The target is an ArsR family DNA-binding transcriptional regulator from Asanoa, or possibly one domain of it.

Target sequence: MTTMPQPSREQLDISRVLEALSNPIRQRVVAQLAATTDFRFTCGELLPDLPKSTATHHWRMLRDSGVVGVQRNGREFRAALRRDDLDARFPGLLDAVLTAVVPAHTELS

Starting antibody Fv: VH: QVQLQQSGGGSVKPGGSLKLSCSASGFDLDEYLISWVRQTPEKRLEWVASMDMDGVTYYPDTVKGRFTISRDTVKNIVYLQMSSLRSEDTAMYYCVRHHFDDDYWGQGTTVTVSS VL: DVLLTQTPLSLPVSLGEQASISCRSSQSLLDKYGDNLLEWYLQKPGQSPKLLIYKASNRASGVPDRFSGSGSGTDFTLKISRVEAEDLGIYYCFQSYSDPFTFGGGTKLEIK

This is the structural model for those sequences.
């Protein structure tokens, strides 16, 4: 497993993170990744129904912003949410976004 | 339509150099793991280089220091620069786009190293 | 390096019969996510290799269901339930579990 280049925790920028999280497709990816803490999801299985160029755009937005980390495993790439880094730099931000974007099975309390 | 069109092969004497080219269409090279794989006259397949999405390169010990994978993301071309060539480097060279459920192989380019 | 040993080296069959090819790895190819990082390729005469099976048991797109892969860890098998003329060529197993990536020596499937 080889971690792909990504911004360090200190290099995370709020404007780039918010831009990455502003799109419904990327929000769905982040919500899926929030269910785990490891690199079990392949990039391909998270956006299986999009044209490759469209999927690549979304992965670059998520990776370059630092919302998602990517590792090479053999011939494929796997993704994980950079939750610890996001929480350290922007406390409460990720949780607020996740609360807002997990709608179909989230109960109002 | 995904395509990989190869060029740049030929005959060269031991110690010589060649640069192979692989032109990609239908996808961007910097979105995939790209490899060079060679097939010897005995039909044995050997991996000889890879480049990942961020341009990090990987080589087996057999070619490390003699072969260099590089790319031009504007022209969408991946290259294999081969130097200090030996007779055992004689093979058909393929460029390969990897994906977990779908690999695409170029048509192959022959390299012959003989005195 | 991971050594992949294929048997047999040559496999003569009659059309319509089953063929079975073995690939044995010098180390386990099972990753921590439960995937066996072993592929099968077919190289038809005059063509580039083409992916048949990925992660030991999954057929690539467009591959007929007469092809099946099985096995885990170190021992893997490719089966062709009813050999057709278009299936003739050289079959390779391949691992990407550990760098360097390595191929098996190949099995030539031919008509007897």
């Amino acid at each position: 497993m080889t971690t792909m280049p990504q911004p360090s925790r200190e290099q995370l920028d709020i404007s780039r993170v918010l831009e990455a999280l502003s799109n419904p497709i990327r929000q769905r990816v982040v919500a899926q990744l929030a269910a785990t803490t490891d690199f079990r999801f392949t990039c391909g299985e998270l956006l299986p129904d999009l044209p490759k160029s469209t999927a690549t755009h979304h992965w670059r937005m998520l990776r370059d912003s630092g919302v998602v980390g990517v590792q090479r495993n053999g011939r494929e790439f796997r993704a994980a949410l950079r939750r610890d880094d996001l929480d350290a730099r922007f406390p409460g931000l990720l949780d607020a976004v996740l609360t807002a974007v997990v709608p179909a099975h989230t109960e109002l309390s | 339509q995904v395509q990989l069109q190869q060029s740049g092969g030929g005959s060269v004497k031991p110690g010589g150099s060649l640069k192979l080219s692989c032109s990609a269409s239908g996808f961007d090279l910097d979105e995939y793991l790209i490899s060079w794989v060679r097939q010897t006259p005995e039909k044995r397949l050997e991996w000889v280089a890879s480049m990942d999405m961020d341009g990090v390169t990987y080589y087996p010990d057999t070619v490390k220091g003699r072969f260099t994978i590089s790319r031009d993301t504007v022209k969408n071309i991946v290259y294999l620069q081969m130097s200090s060539l030996r007779s055992e480097d004689t093979a058909m060279y393929y460029c390969v786009r990897h994906h977990f459920d779908d690999d695409y192989w170029g048509q192959g380019t022959t390299v012959t190293v003989s005195s | 390096d991971v050594l992949l040993t294929q048997t047999p080296l040559s496999l003569p069959v009659s059309l319509g019969e089953q063929a079975s090819i073995s690939c044995r790895s010098s180390q386990s190819l099972l990753d921590k996510y439960g995937d066996n990082l072993l592929e099968w390729y077919l190289q038809k005469p005059g063509q580039s290799p083409k992916l048949l099976i990925y992660k030991a048991s999954n057929r690539a797109s467009g591959v007929p269901d007469r092809f099946s892969g099985s096995g885990s860890g170190t021992d893997f098998t490719l089966k062709i339930s009813r050999v057709e003329a278009e299936d003739l060529g050289i079959y390779y197993c391949f691992q990407s579990y550990s760098d360097p990536f390595t191929f098996g020596g190949g099995t030539k499937l031919e008509i007897k």

All structures and binding outcomes described here come from computation, and none has been measured.

## Variant 1: H:Tyr58 and L:Tyr54

The first variant changes H:Tyr58 to Leu and L:Tyr54 to Ile (H: and L: mark the binder's sequentially numbered heavy and light chains; unprefixed residues are the target's). H:Tyr58, in CDR-H2, rests against Arg72, while the framework residue L:Tyr54 only grazes Arg75. Computed binding goes down, and the starting design is kept. The variant cannot be placed reliably on the target, so contacts cannot explain the loss.

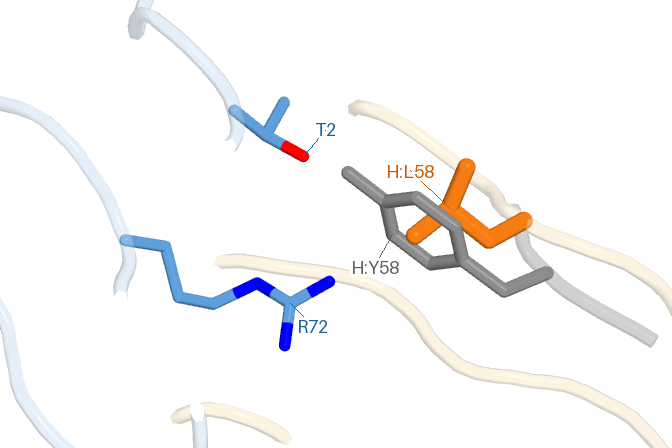
H:Tyr58 to Leu is shown with Thr2 and Arg72, with the old side chain gray, the new one orange and target residues blue. In every panel, a dashed line is a polar contact in that particular model; some don't hold up in repeat predictions, and the text doesn't count them.

## Variant 2: H:Tyr58 and L:Lys55

Here H:Tyr58 to Ile accompanies L:Lys55 to Ser. The lysine, in CDR-L2, forms a salt bridge with Glu76 but also lies near the positive Arg78. The pair ranks worse and is dropped. Isoleucine hardly reaches Arg72, and serine makes no lasting contact. Losing the salt bridge is a plausible cause, although the mutations are not separated.

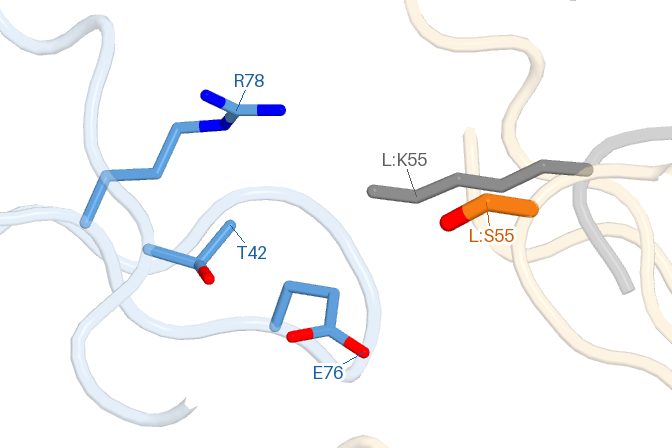
L:Lys55 to Ser is shown with Thr42, Glu76 and Arg78.

## Variant 3: H:Phe100 and L:Tyr33

This variant combines H:Phe100 to Glu with L:Tyr33 to Phe. In CDR-H3, H:Phe100 lies against Glu76 and makes a backbone hydrogen bond to Arg75; in CDR-L1, L:Tyr33 contacts Met1, Phe39, Arg40 and Arg78. Predicted binding is improved, making this the best design so far.

The glutamate hydrogen-bonds to Thr42, and L:Phe33 keeps the tyrosine's partners, suggesting that the hydroxyl is dispensable. H:Glu31 and H:Tyr32 also gain contact with Lys52. Either mutation could account for the gain.

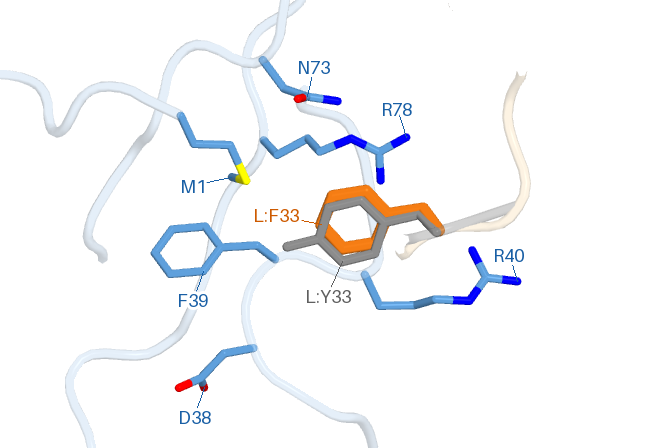
L:Tyr33 to Phe is shown with Met1, Phe39, Arg40 and Arg78.

## Variant 4: H:Tyr58 and L:Phe33

H:Tyr58 to Glu and L:Phe33 to Leu remove the ring beside Arg72 and the ring beside Met1, Phe39, Arg40 and Arg78. The variant comes out behind in the prediction and is set aside. Glutamate forms no salt bridge with Arg72, and leucine retains only Arg40 and Arg78. A flat ring may cover that patch better, though the glutamate could share responsibility.

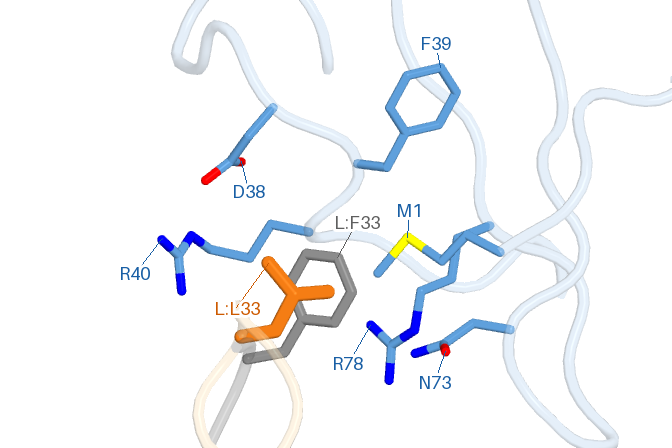
L:Phe33 to Leu is shown with Met1, Phe39, Arg40 and Arg78.

## Variant 5: H:Val56

The mutation H:Val56 to Pro alters a CDR-H2 residue that touches Pro5. Predicted binding is essentially unchanged, so valine stays. Proline has no persistent target contact. H:Asp52 gains a salt bridge with Arg72 while CDR-H1 loses contacts with Lys52, and these changes may offset each other.

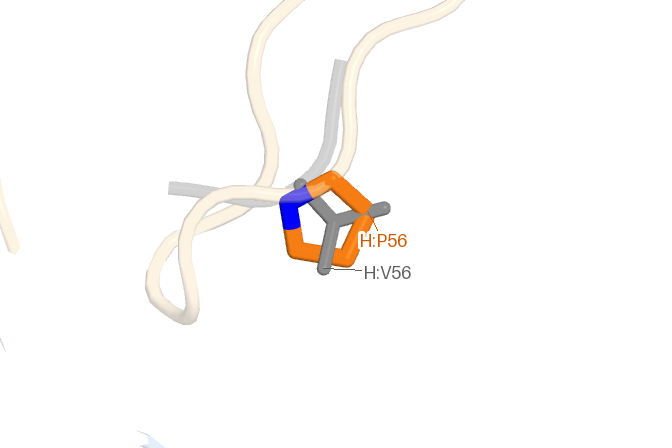
H:Val56 to Pro is shown with the old binder laid onto the new pose and no target residue near enough to draw.

## Variant 6: L:Asp31

L:Asp31 to Ala removes a CDR-L1 carboxylate that hydrogen-bonds to Asn73 and sits near the similarly charged Glu76. Predicted binding is reduced, and the aspartate is retained. Alanine makes no stable contact, and nearby L:Phe33 loses Met1 and Arg78. The hydrogen bond, perhaps by positioning the loop, appears to be worth more than relief from the repulsion.

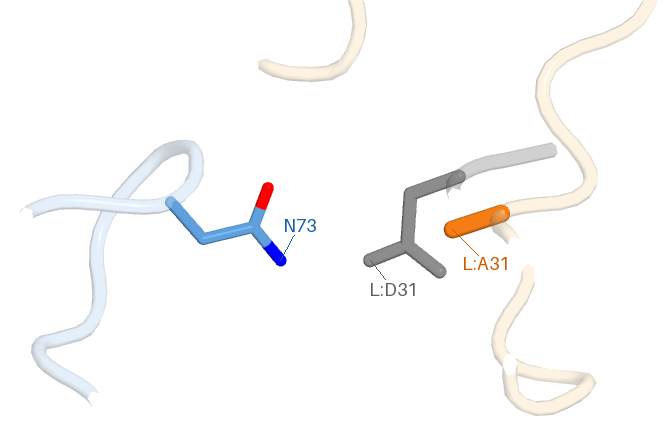
L:Asp31 to Ala is shown with Asn73.

## Variant 7: L:Phe94 and L:Phe101

In CDR-L3, L:Phe94 to Met and L:Phe101 to Leu replace rings that meet Arg75 and Gly74, respectively. The variant ranks about level with the best design so far and is not adopted. Methionine only brushes Arg75 and leucine loses contact, while H:Glu100 gains a backbone hydrogen bond to Arg75. Either the rings contribute little or that bond compensates.

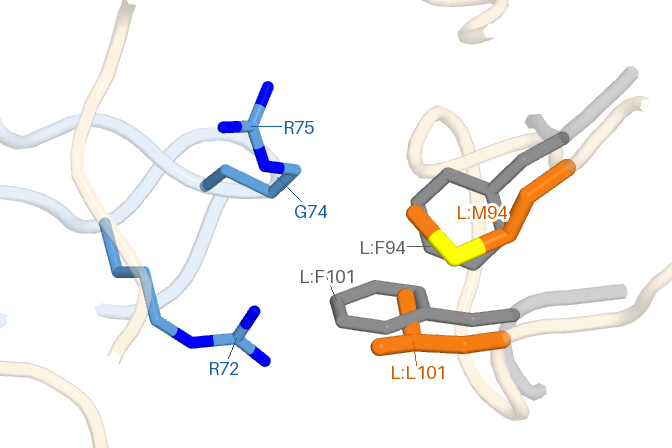
L:Phe94 to Met and L:Phe101 to Leu are shown with Arg72, Gly74 and Arg75.

## Variant 8: H:Asp54

H:Asp54 to Phe replaces a CDR-H2 residue that touches Pro5 and forms a salt bridge with Arg63. Computed binding goes up, and the mutation is carried forward.

The ring settles against Trp59, Arg60 and Arg63 on a target helix and Val70 on a strand. H:Met53 gains a backbone hydrogen bond to Arg60, although H:Glu100 loses its bond to Thr42. Tryptophan, valine and the aliphatic stems of arginines offer considerable nonpolar surface, and covering it probably repays more than an exposed salt bridge does.

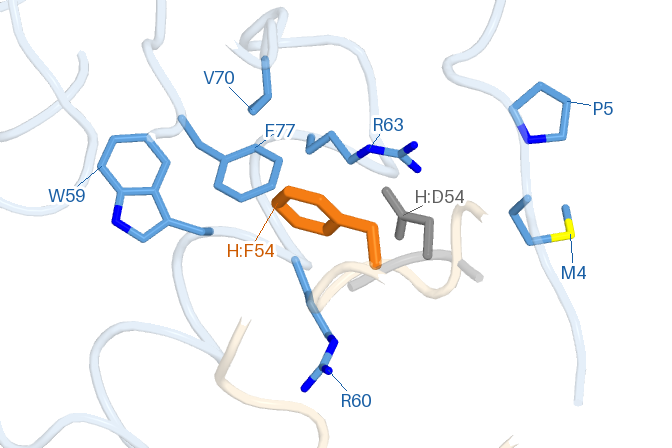
H:Asp54 to Phe is shown with Pro5, Trp59, Arg60, Arg63 and Val70.

## Variant 9: H:Phe54 and L:Phe33

H:Phe54 to Gln removes the ring at the Trp59 patch, and L:Phe33 to Asp removes the one now touching Phe39, Arg40, Asn73 and Arg78. Predicted binding is sharply reduced, and both phenylalanines stay. The pose shifts, with glutamine contacting only Met4 and Arg63 and aspartate forming a salt bridge with Arg78. That charge pair seems a poor substitute for the lost packing, though each mutation's share is unknown.

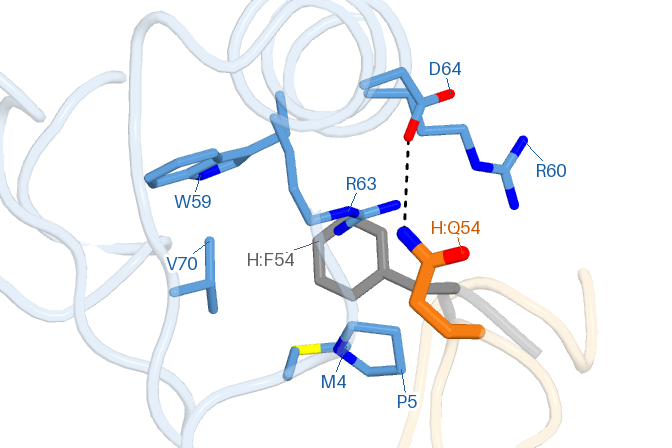
H:Phe54 to Gln is shown with Met4, Trp59, Arg60, Arg63 and Val70.

## Variant 10: H:Tyr58

H:Tyr58 to Trp enlarges the ring facing Arg72. The prediction shows no appreciable change, and tyrosine is kept. Tryptophan also lies against Arg72, while H:Leu33 loses Phe77 and L:Phe101 loses Arg72. The extra aromatic surface apparently brings no net benefit.

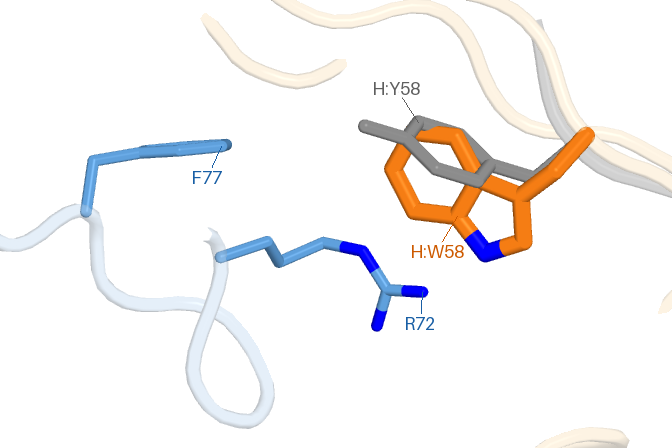
H:Tyr58 to Trp is shown with Arg72 and Phe77.

## Variant 11: H:Tyr58

H:Tyr58 to Asp puts a short acidic side chain in place of the same ring beside Arg72. Computed binding holds roughly steady, and the mutation is not retained. Aspartate leaves Arg72 and only skims Met1 and Thr2, while H:Glu100 and H:Asp102 gain backbone hydrogen bonds to Arg75. The ring thus seems dispensable here, which hints that the partner mutations mattered in variants 1, 2 and 4.

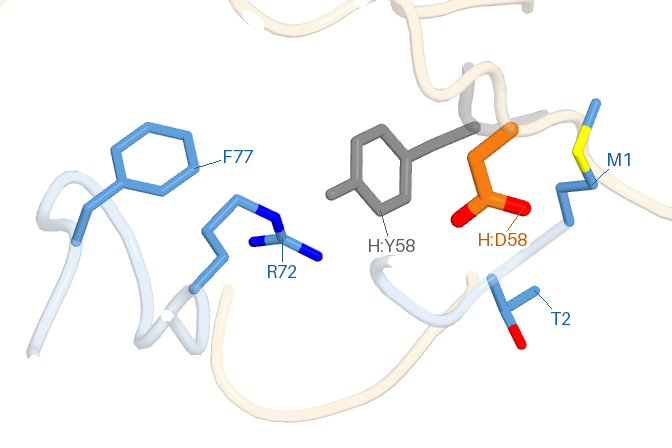
H:Tyr58 to Asp is shown with Met1, Thr2, Arg72 and Phe77.

## Variant 12: L:Leu37

L:Leu37 to Tyr extends a CDR-L1 residue that has only marginal contact with Asn73 and Gly74. The variant ranks about the same, so leucine remains. Tyrosine fits against both residues and hydrogen-bonds to Glu76 and Arg78. However, L:Asp31 loses its bond to Asn73, and L:Phe33 loses Asn73 and Arg78. The new contacts appear to displace existing ones.

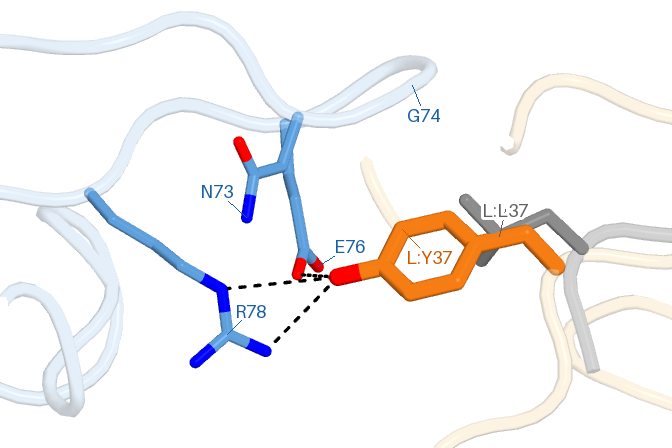
L:Leu37 to Tyr is shown with Asn73, Gly74, Glu76 and Arg78.

## Variant 13: H:Phe54 and L:Phe101

H:Phe54 to Trp, at the patch of Trp59, Arg60, Arg63 and Val70, is paired with L:Phe101 to Ile, where the ring now touches Arg72. Predicted binding is effectively unchanged, and neither is adopted. Tryptophan keeps Arg63 and Val70 but trades Trp59 and Arg60 for Phe77, while isoleucine scarcely meets Arg72. The patch seems to accept either aromatic residue.

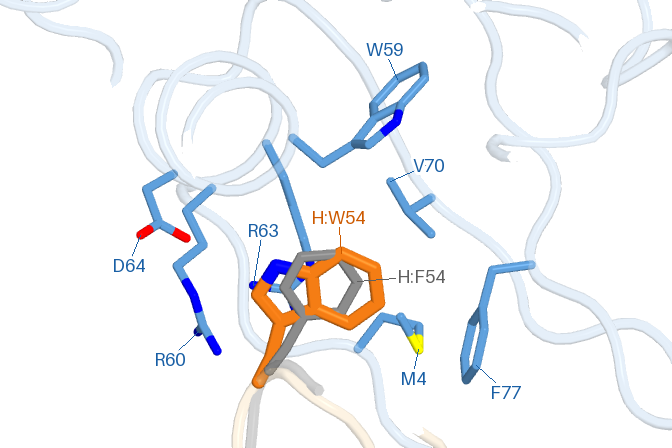
H:Phe54 to Trp is shown with Trp59, Arg60, Arg63, Val70 and Phe77.

## Variant 14: H:Tyr58 and L:Leu37

H:Tyr58 to Thr removes the ring against Arg72, and L:Leu37 to Asp places a charge at the edge of Asn73 and Gly74. The variant comes out far behind in the prediction and is discarded. Threonine grazes Arg72 and aspartate grazes Asn73, which does little to explain so large a loss. Since H:Tyr58 can be replaced without penalty, the added charge near Glu76 and the acidic residues of CDR-L1 is a possible, unproven cause.

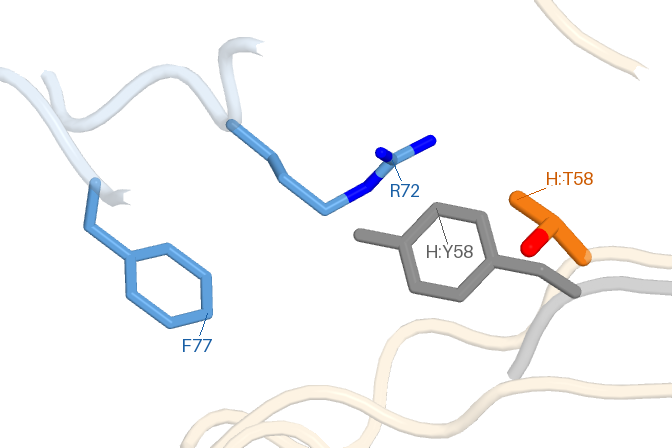
H:Tyr58 to Thr is shown with Arg72 and Phe77.

## Variant 15: H:Glu31 and H:His99

H:Glu31 to Asp is combined with H:His99 to Ser. The CDR-H1 glutamate lies along Lys52, Ser53 and Thr56, with a backbone hydrogen bond to Lys52; the CDR-H3 histidine only brushes Arg75. The variant ranks better, and both mutations are kept.

Aspartate retains those neighbors but hydrogen-bonds to Thr56 instead, and serine makes a backbone hydrogen bond to Arg75. Shorter side chains may let the loops fit more closely, although neither mutation is tested alone.

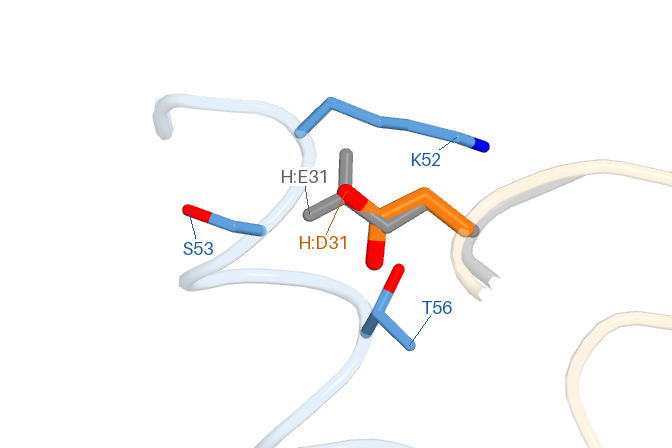
H:Glu31 to Asp is shown with Lys52, Ser53 and Thr56.

## The final design and the target's preferences

Variant 15 is the best overall. It carries H:Asp31, H:Phe54, H:Ser99, H:Glu100 and L:Phe33, ranks far better than the start, and has a confidently predicted interface.

Final sequences: VH: QVQLQQSGGGSVKPGGSLKLSCSASGFDLDDYLISWVRQTPEKRLEWVASMDMFGVTYYPDTVKGRFTISRDTVKNIVYLQMSSLRSEDTAMYYCVRHSEDDDYWGQGTTVTVSS VL: DVLLTQTPLSLPVSLGEQASISCRSSQSLLDKFGDNLLEWYLQKPGQSPKLLIYKASNRASGVPDRFSGSGSGTDFTLKISRVEAEDLGIYYCFQSYSDPFTFGGGTKLEIK

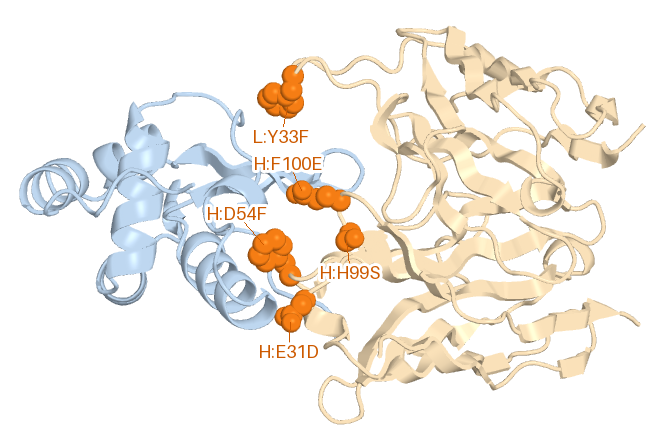
The final complex is shown with the target pale blue, the binder pale orange and the side chains that differ from the start as orange spheres.

The predictions favor an aromatic residue at H:54, against the patch around Arg63 and Val70; phenylalanine there is the only gain traced to a single mutation. They also appear to favor a ring at L:33, against Phe39, Arg40 and Arg78, and, as a pair, short polar residues at H:31 and H:99.

Around these lies a polar network. L:Asp31 hydrogen-bonds to Asn73, and L:Lys55 pairs with Glu76. Acidic residues meet the target's arginines: H:Asp30 at Arg60, L:Asp99 at Arg72, H:Asp103 and L:Glu39 at Arg75, and L:Asp35 at Arg78. These arginine pairings persist in the final model but are never tested by mutation.

H:56, H:58, L:94 and L:101 tolerate some substitutions without predicted gain. The predictions argue against removing the L:Asp31 carboxylate and, less certainly because the mutations are paired, against losing L:Lys55, placing an acid at L:37, or making H:54 and L:33 polar. Although this target is rich in arginine, at those last two positions the predictions lean toward covering it with a ring over pairing it with a charge.